Mutations in a minibinder for a C_GCAxxG_C_C family protein

A tryptophan on a loop, next to a phenylalanine, marks this site on a C_GCAxxG_C_C family protein from a Phycisphaerae bacterium. Beside it runs a helix mixing hydrophobic and charged side chains. The structures here are computed, and whether each mutation helps or harms binding is a prediction that no experiment has checked.

The target, possibly one domain of the protein: MTLAEDAVELLEDGMNCSQAVLIALGEPLGIDRRTAAGVASAFGGGMACTGRTCGVVTGGLMVIGLHCNKARWFASRKRSLAYALGREFLRRFEAQEGFTQCRQLLKAAGIVVDPQQAMASKVYRTHCQKLVNDAAQILGILLGKMNVGA

The starting binder, 92 residues long: GMTFKEFLALLSKSAMSDEQDENDSLEFILDAAKLMLAATEIRIRRLENGEPDADAEDEDVDPLAGTEEGNVRALKNLRKDRDLLQKAIAAQ

This is the structural model for those sequences.
Amino acid sequence: MTLAEDAVELLEDGMNCSQAVLIALGEPLGIDRRTAAGVASAFGGGMACTGRTCGVVTGGLMVIGLHCNKARWFASRKRSLAYALGREFLRRFEAQEGFTQCRQLLKAAGIVVDPQQAMASKVYRTHCQKLVNDAAQILGILLGKMNVGA
Amino acid sequence: GMTFKEFLALLSKSAMSDEQDENDSLEFILDAAKLMLAATEIRIRRLENGEPDADAEDEDVDPLAGTEEGNVRALKNLRKDRDLLQKAIAAQ
């Protein structure tokens, strides 16, 4: 239905947060599913399960890159736009969720288990579903304001 | 897709928007323009110093890219872009 709903469904089907965001929002921007799943694969669990940058953030930044790359502009101009959109995505995500780091987001949500056990839990999956949905909605608003592709 | 002219029009529109509505905020477009200006100024400085334009990778747009003739034309176009960006940013 919506791209945010598509991303949540992918997460429920076993994709990690970065894969879910990149596939759902990236396929309409021209990346094939297998490439998107591969490129995003190591960003789960906050970058290779280290609890660092949240997968919805890394997946979202990759979506922004695909979006900006559709412009037929000089590379430096596309990169400037990607930085500006990325900065605004981070600002809106942090304003809404409080943090960009997986470890901090889990702690703020009251999820206090070791990383492997946390990832298997229903509480963790519900938390990630919310983050995936919220990131996808922010991206939809921002990319809708800057439709650079044909 | 969006042209550079259409991007500059968006920047002008962002100056007229309601700054208090976060979902309607276009402040990131001004941020983009400032980053584009900085990148443009670097390219101008490189060409003025006789250095290669490392960002001239769109040869399908300018088949003379990287040549002496192409560098002269690129510098002229970059100075025009700089002036347009400076004007648009200053109008905010």

Each variant is compared with the baseline, the best design so far. Mutated residues always belong to the binder, and the partners they contact belong to the target.

We begin with tryptophan in place of Met2, asparagine in place of Asp24 and Asp55, and lysine in place of Arg43. Met2 lies against Trp73, Met146 and Val148, Asp24 grazes Lys145, Arg43 rests on Phe74, and Asp55 forms a salt bridge with Arg79. Predicted affinity decreases. Trp2 loses Val148 and Asn55 cannot keep the salt bridge, so either might contribute.

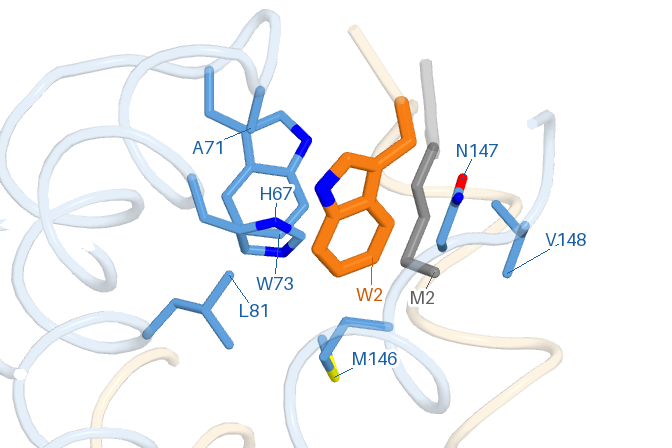
Trp2 near the target's Trp73, Met146 and Val148, with the old side chain gray, the new one orange and target residues blue. Here and below, any dashes link polar atoms that lie close in one sampled model; the discussion ignores those that don't recur across predictions.

Tryptophan in place of Met2 comes next on its own, at the same Trp73 patch. Again predicted affinity decreases. The ring keeps methionine's packing partners and adds Ala71, but the backbone hydrogen bond to Val148 goes and the binder's Phe7 leaves Met146. A rigid ring probably fits less well than a flexible chain.

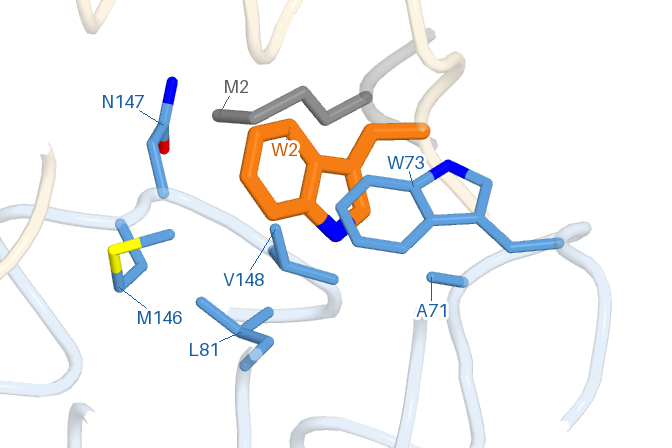
Tryptophan in place of Met2, with the target's Ala71, Trp73 and Met146.

Another variant has isoleucine in place of Thr3, glutamate in place of Asp24, histidine in place of Ala32 and glutamine in place of Leu35. Thr3 and Asp24 make only glancing contacts, while on the binder's second helix Ala32 touches Leu81 and Leu35 covers Ser80, Tyr83, Ala84 and Arg87. Predicted affinity decreases sharply, and no reliable complex emerges. Polar groups at 32 and 35 may suit this largely nonpolar surface poorly.

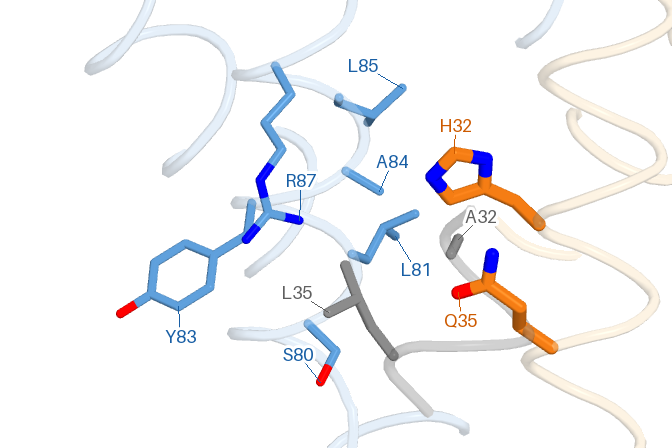
His32 and Gln35 beside the target's Ser80, Leu81, Tyr83 and Ala84.

With only phenylalanine in place of Leu35, over that stretch from Ser80 to Arg87, predicted affinity increases, and this becomes the baseline. The partners are unchanged, so the contacts alone do not explain the gain. Plausibly the broad ring covers the same surface more fully.

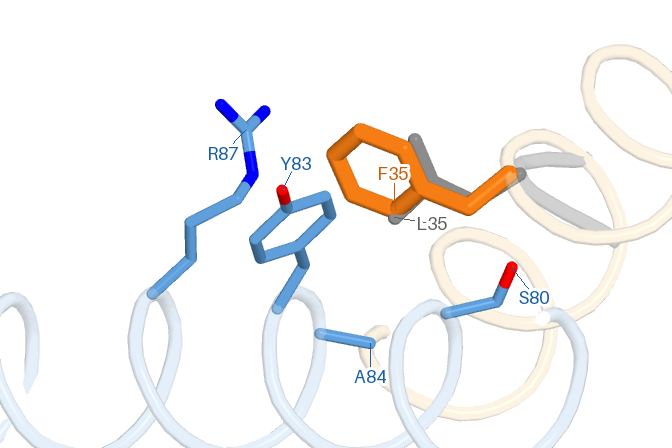
Phenylalanine in place of Leu35, with the target's Ser80, Tyr83, Ala84 and Arg87.

Next is glutamate in place of Asp55, a loop residue that now touches Phe74 and hydrogen-bonds to Ser76. Predicted affinity is essentially unchanged, and the baseline stays. Glutamate loses Phe74 but keeps the bonds to Ser76, which either carboxylate can apparently supply.

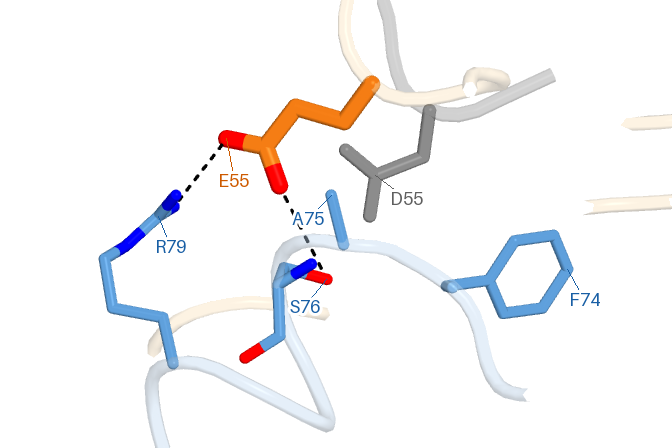
Glutamate in place of Asp55, near the target's Phe74 and Ser76.

On the first helix, alanine goes in place of Phe7, which lies against Trp73 and Met146. The decrease in predicted affinity is large, with no dependable binding position. A methyl group presumably leaves a gap between these hydrophobic partners and may also loosen the binder's own fold.

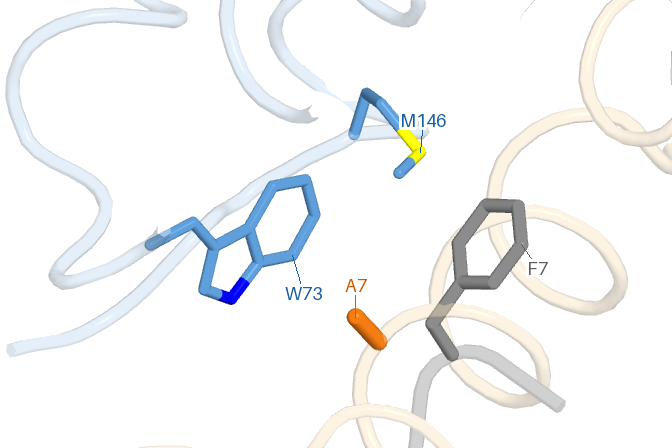
Alanine in place of Phe7, with the target's Trp73 and Met146.

One variant combines phenylalanine in place of Leu10, glutamine in place of Asn23, arginine in place of Phe28 and leucine in place of Phe35. Leu10 touches Met146, Asn23 hydrogen-bonds to Arg92 and Lys145, Phe28 nestles among Leu85, Glu88, Leu142, Lys145 and Met146, and Phe35 covers Tyr83 and Ala84. Predicted affinity decreases steeply, leaving no trustworthy structure. Burying arginine is a likely cost, and the earlier gain at 35 is undone too.

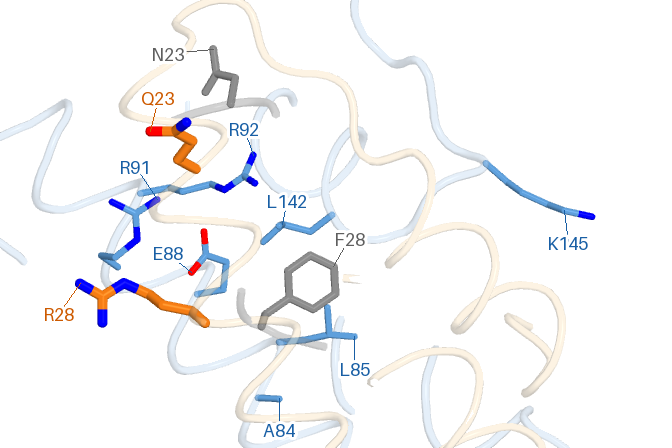
Arg28 and Gln23 near the target's Leu85, Glu88, Arg92 and Lys145.

Histidine in place of Phe35 puts a different ring over Ser80, Tyr83, Ala84 and Arg87. Predicted affinity decreases greatly. Histidine hydrogen-bonds to Ser80 and retains Tyr83, but loses Ala84 and Arg87. Since even leucine does better here, hydrophobic coverage seems to matter more than aromaticity.

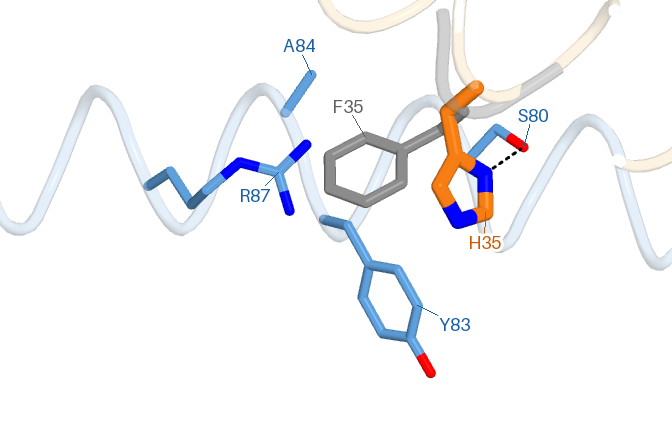
Histidine in place of Phe35, with the target's Ser80, Tyr83, Ala84 and Arg87.

Glutamate in place of Asp58 alters a loop residue with no persistent partner. Predicted affinity holds about level, and the mutation is not kept. Glutamate finds no partner either, which probably explains the indifference.

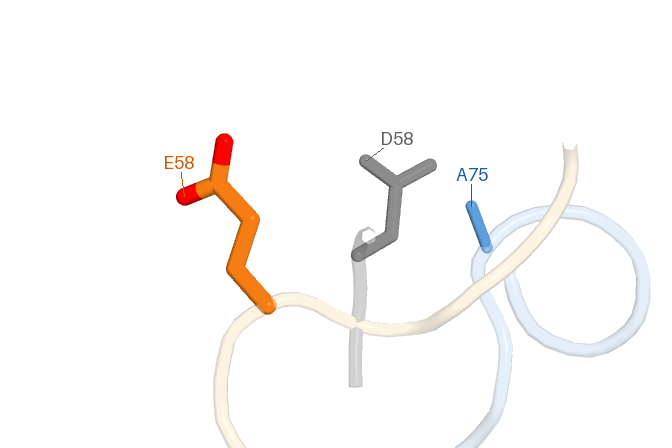
Glutamate in place of Asp58, near the target's Ala75.

Then come leucine in place of Met2, lysine in place of Ala32, glutamate in place of Arg43 and asparagine in place of Asp55. The old residues touch Trp73, Leu81, Phe74 and Ser76, respectively. Predicted affinity decreases heavily, and the binder cannot be placed with confidence. A long, charged lysine may crowd Leu81, though the other mutations could share the blame.

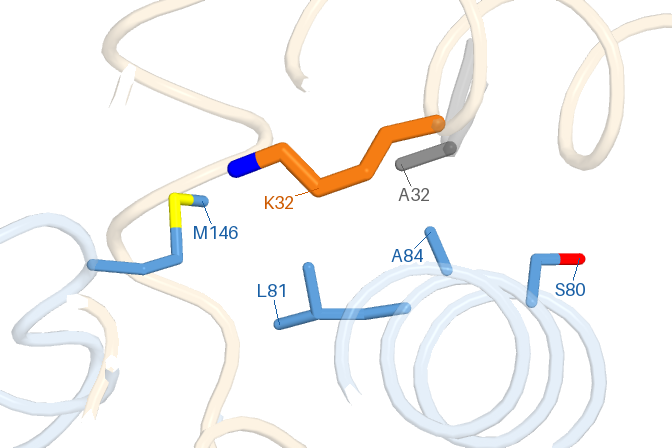
Lysine in place of Ala32, laid onto the baseline's pose near the target's Ser80, Leu81 and Ala84.

For valine in place of Met2, which in this baseline touches Trp73 and Met146, predicted affinity decreases. Valine keeps the backbone bond to Trp73 but packs against Val148 instead, and the binder's Glu22 loses its salt bridge to Arg91. Taken with the tryptophan result, this suggests that methionine's reach and flexibility both count.

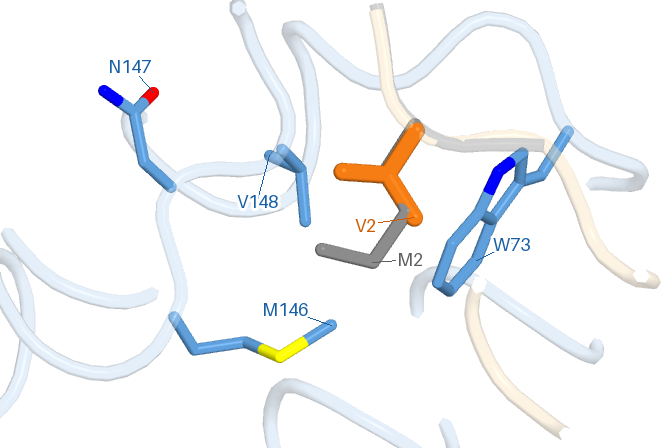
Valine in place of Met2, with the target's Trp73, Met146 and Val148.

A further variant carries leucine in place of Phe7, tyrosine in place of Glu22, valine in place of Phe28 and glutamate in place of Asp31. The phenylalanines flank Met146, while Glu22 pairs with Arg91 and Asp31 with Arg87. There is a large decrease in predicted affinity and no credible complex. Shrinking both rings may hollow out the interface, but no mutation is isolated here.

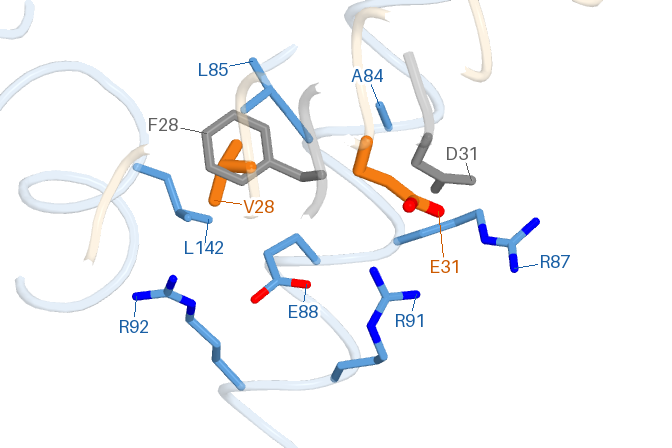
Val28 and Glu31 near the target's Leu85, Arg87 and Arg91.

In the loops, we have leucine in place of Asp24, glutamate in place of Asp55 and Asp60, and alanine in place of Val61. Asp24 brushes Lys145, Asp55 bonds to Ser76, and the others have no stable partners. Predicted affinity increases, and all four enter the baseline. Leu24 reaches Met146, Glu60 lies against Arg72 and Trp73, Glu55 adds a hydrogen bond to the Ala75 backbone, and Ala61 skims Phe74. Broader coverage of the site's edges probably helps. Glu55 alone made little difference, so the gain likely needs at least one of the others.

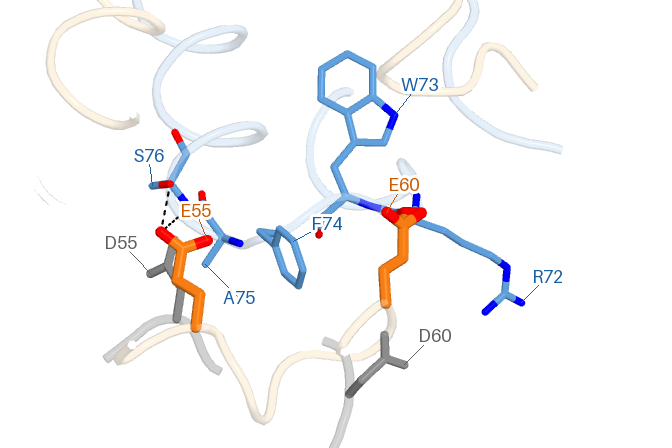
Glu55 and Glu60 along the target's Arg72, Trp73, Phe74, Ala75 and Ser76.

Now take asparagine in place of Ser25, tyrosine in place of Asp31, serine in place of Phe35 and threonine in place of Met36. Ser25 hydrogen-bonds to Glu88, Asp31 now bridges Arg87 and Arg91, and Phe35 and Met36 cover the target helix around Ser80. Predicted affinity decreases drastically, without a reliable pose. Losing charge pairing and hydrophobic bulk together is the probable cause.

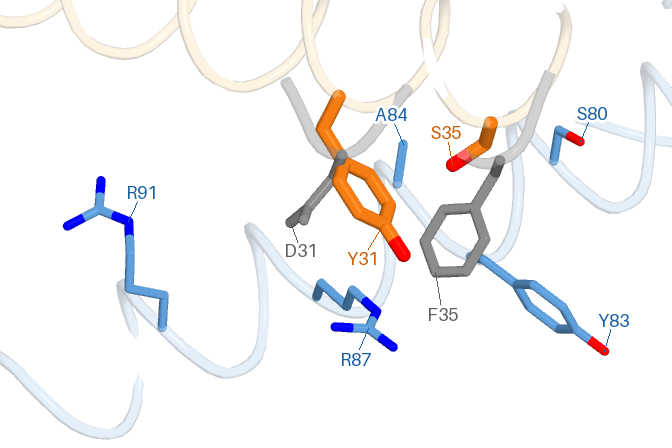
Tyr31 and Ser35 near the target's Tyr83, Ala84, Arg87 and Arg91.

Another set is glutamine in place of Phe4, valine in place of Leu24, methionine in place of Phe35 and aspartate in place of Glu55. The outgoing residues contact Trp73 and Arg77, Met146, Tyr83 and Ala84, and Ser76, in that order. Predicted affinity decreases by a wide margin, and the complex is too uncertain to inspect. The loss of two aromatic rings may be responsible.

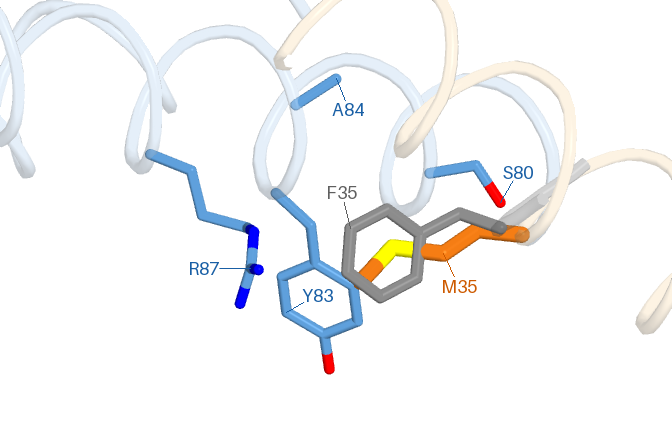
Methionine in place of Phe35, laid onto the baseline's pose by the target's Tyr83, Ala84 and Arg87.

Arginine in place of Phe28 returns alone, replacing a ring that now sits among Leu81, Ala84, Leu85, Glu88 and Met146. Predicted affinity decreases severely, with no convincing placement. Glu88 might look like a partner for arginine, but the surrounding hydrocarbon probably makes the charge too costly to bury.

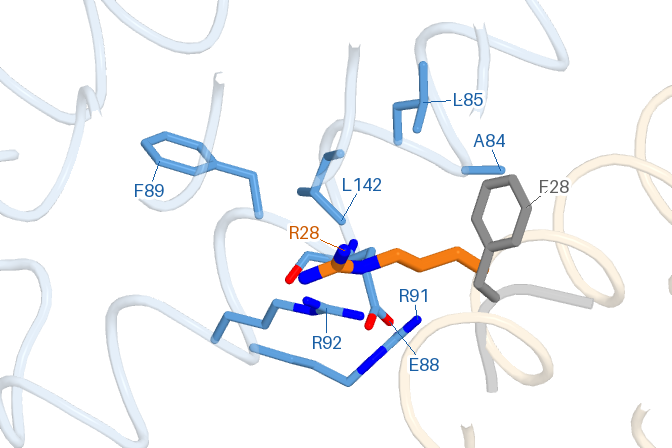
Arginine in place of Phe28, laid onto the baseline's pose among the target's Ala84, Leu85 and Glu88.

Threonine in place of Asp31 changes the residue that touches Ala84 and pairs with Arg87 and Arg91. Predicted affinity decreases substantially. Threonine keeps only Ala84, and although the binder's Glu27 picks up Arg91, its Phe28 and Phe35 lose some packing. The aspartate likely both balances the arginines and helps seat the helix.

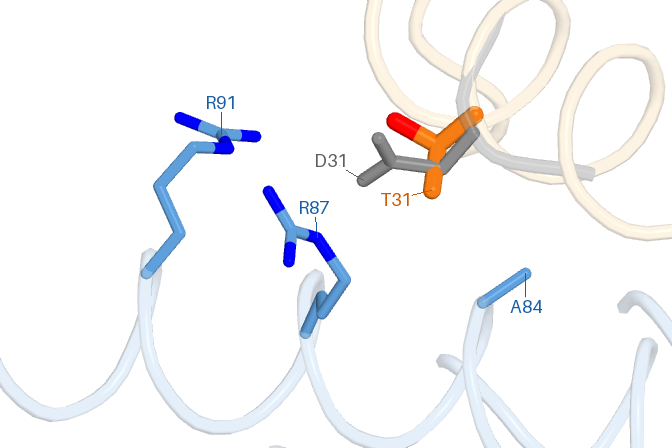
Threonine in place of Asp31, with the target's Ala84, Arg87 and Arg91.

Tyrosine in place of Asp31 is also combined with glutamine in place of Glu55, leucine in place of Glu59 and proline in place of Ala61. Asp31 holds the arginines, Glu55 bonds to Ala75 and Ser76, and Glu59 and Ala61 just reach Arg72 and Phe74. Predicted affinity decreases sharply, and no arrangement is reliable. Given the threonine result, losing the charge at 31 may suffice.

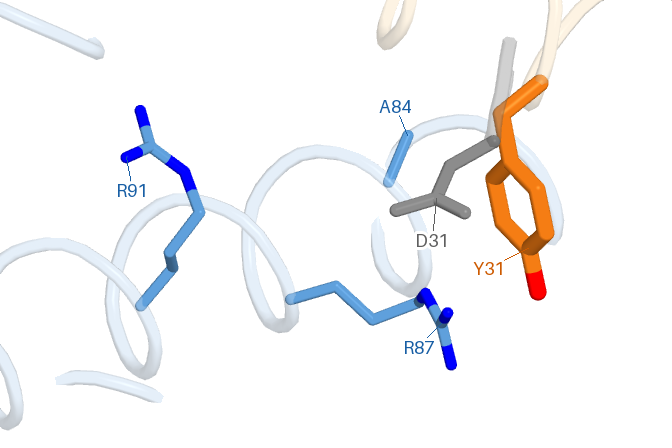
Tyrosine in place of Asp31, beside the target's Ala84, Arg87 and Arg91.

The best design overall carries Leu24, Phe35, Glu55, Glu60 and Ala61. Its predicted affinity is far above that of the start, and its interface is modelled with confidence.

Its sequence: GMTFKEFLALLSKSAMSDEQDENLSLEFILDAAKFMLAATEIRIRRLENGEPDAEAEDEEADPLAGTEEGNVRALKNLRKDRDLLQKAIAAQ

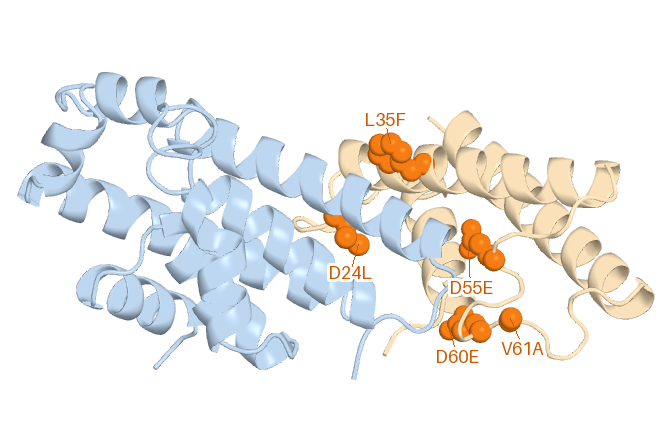
The final complex, with the target pale blue, the binder pale orange and the side chains that differ from the start as orange spheres.

The predictions favor large hydrophobic side chains at three binder positions: Phe7 against the target's Trp73 and Met146, Phe28 among Leu81, Leu85 and Met146, and Phe35 across Tyr83 and Ala84. They also favor an acid at 31 for the target's Arg87 and Arg91, and a flexible methionine at 2. At the rim, either acid at 55 serves the target's Ser76, while the binder's Leu24 and Glu60 look useful but are supported only as part of a group. The changes to avoid are shrinking Phe7, putting charge at 28 or polarity at 35, and neutralizing Asp31. Enlarging Ala32 also looks risky, though it is never tested alone.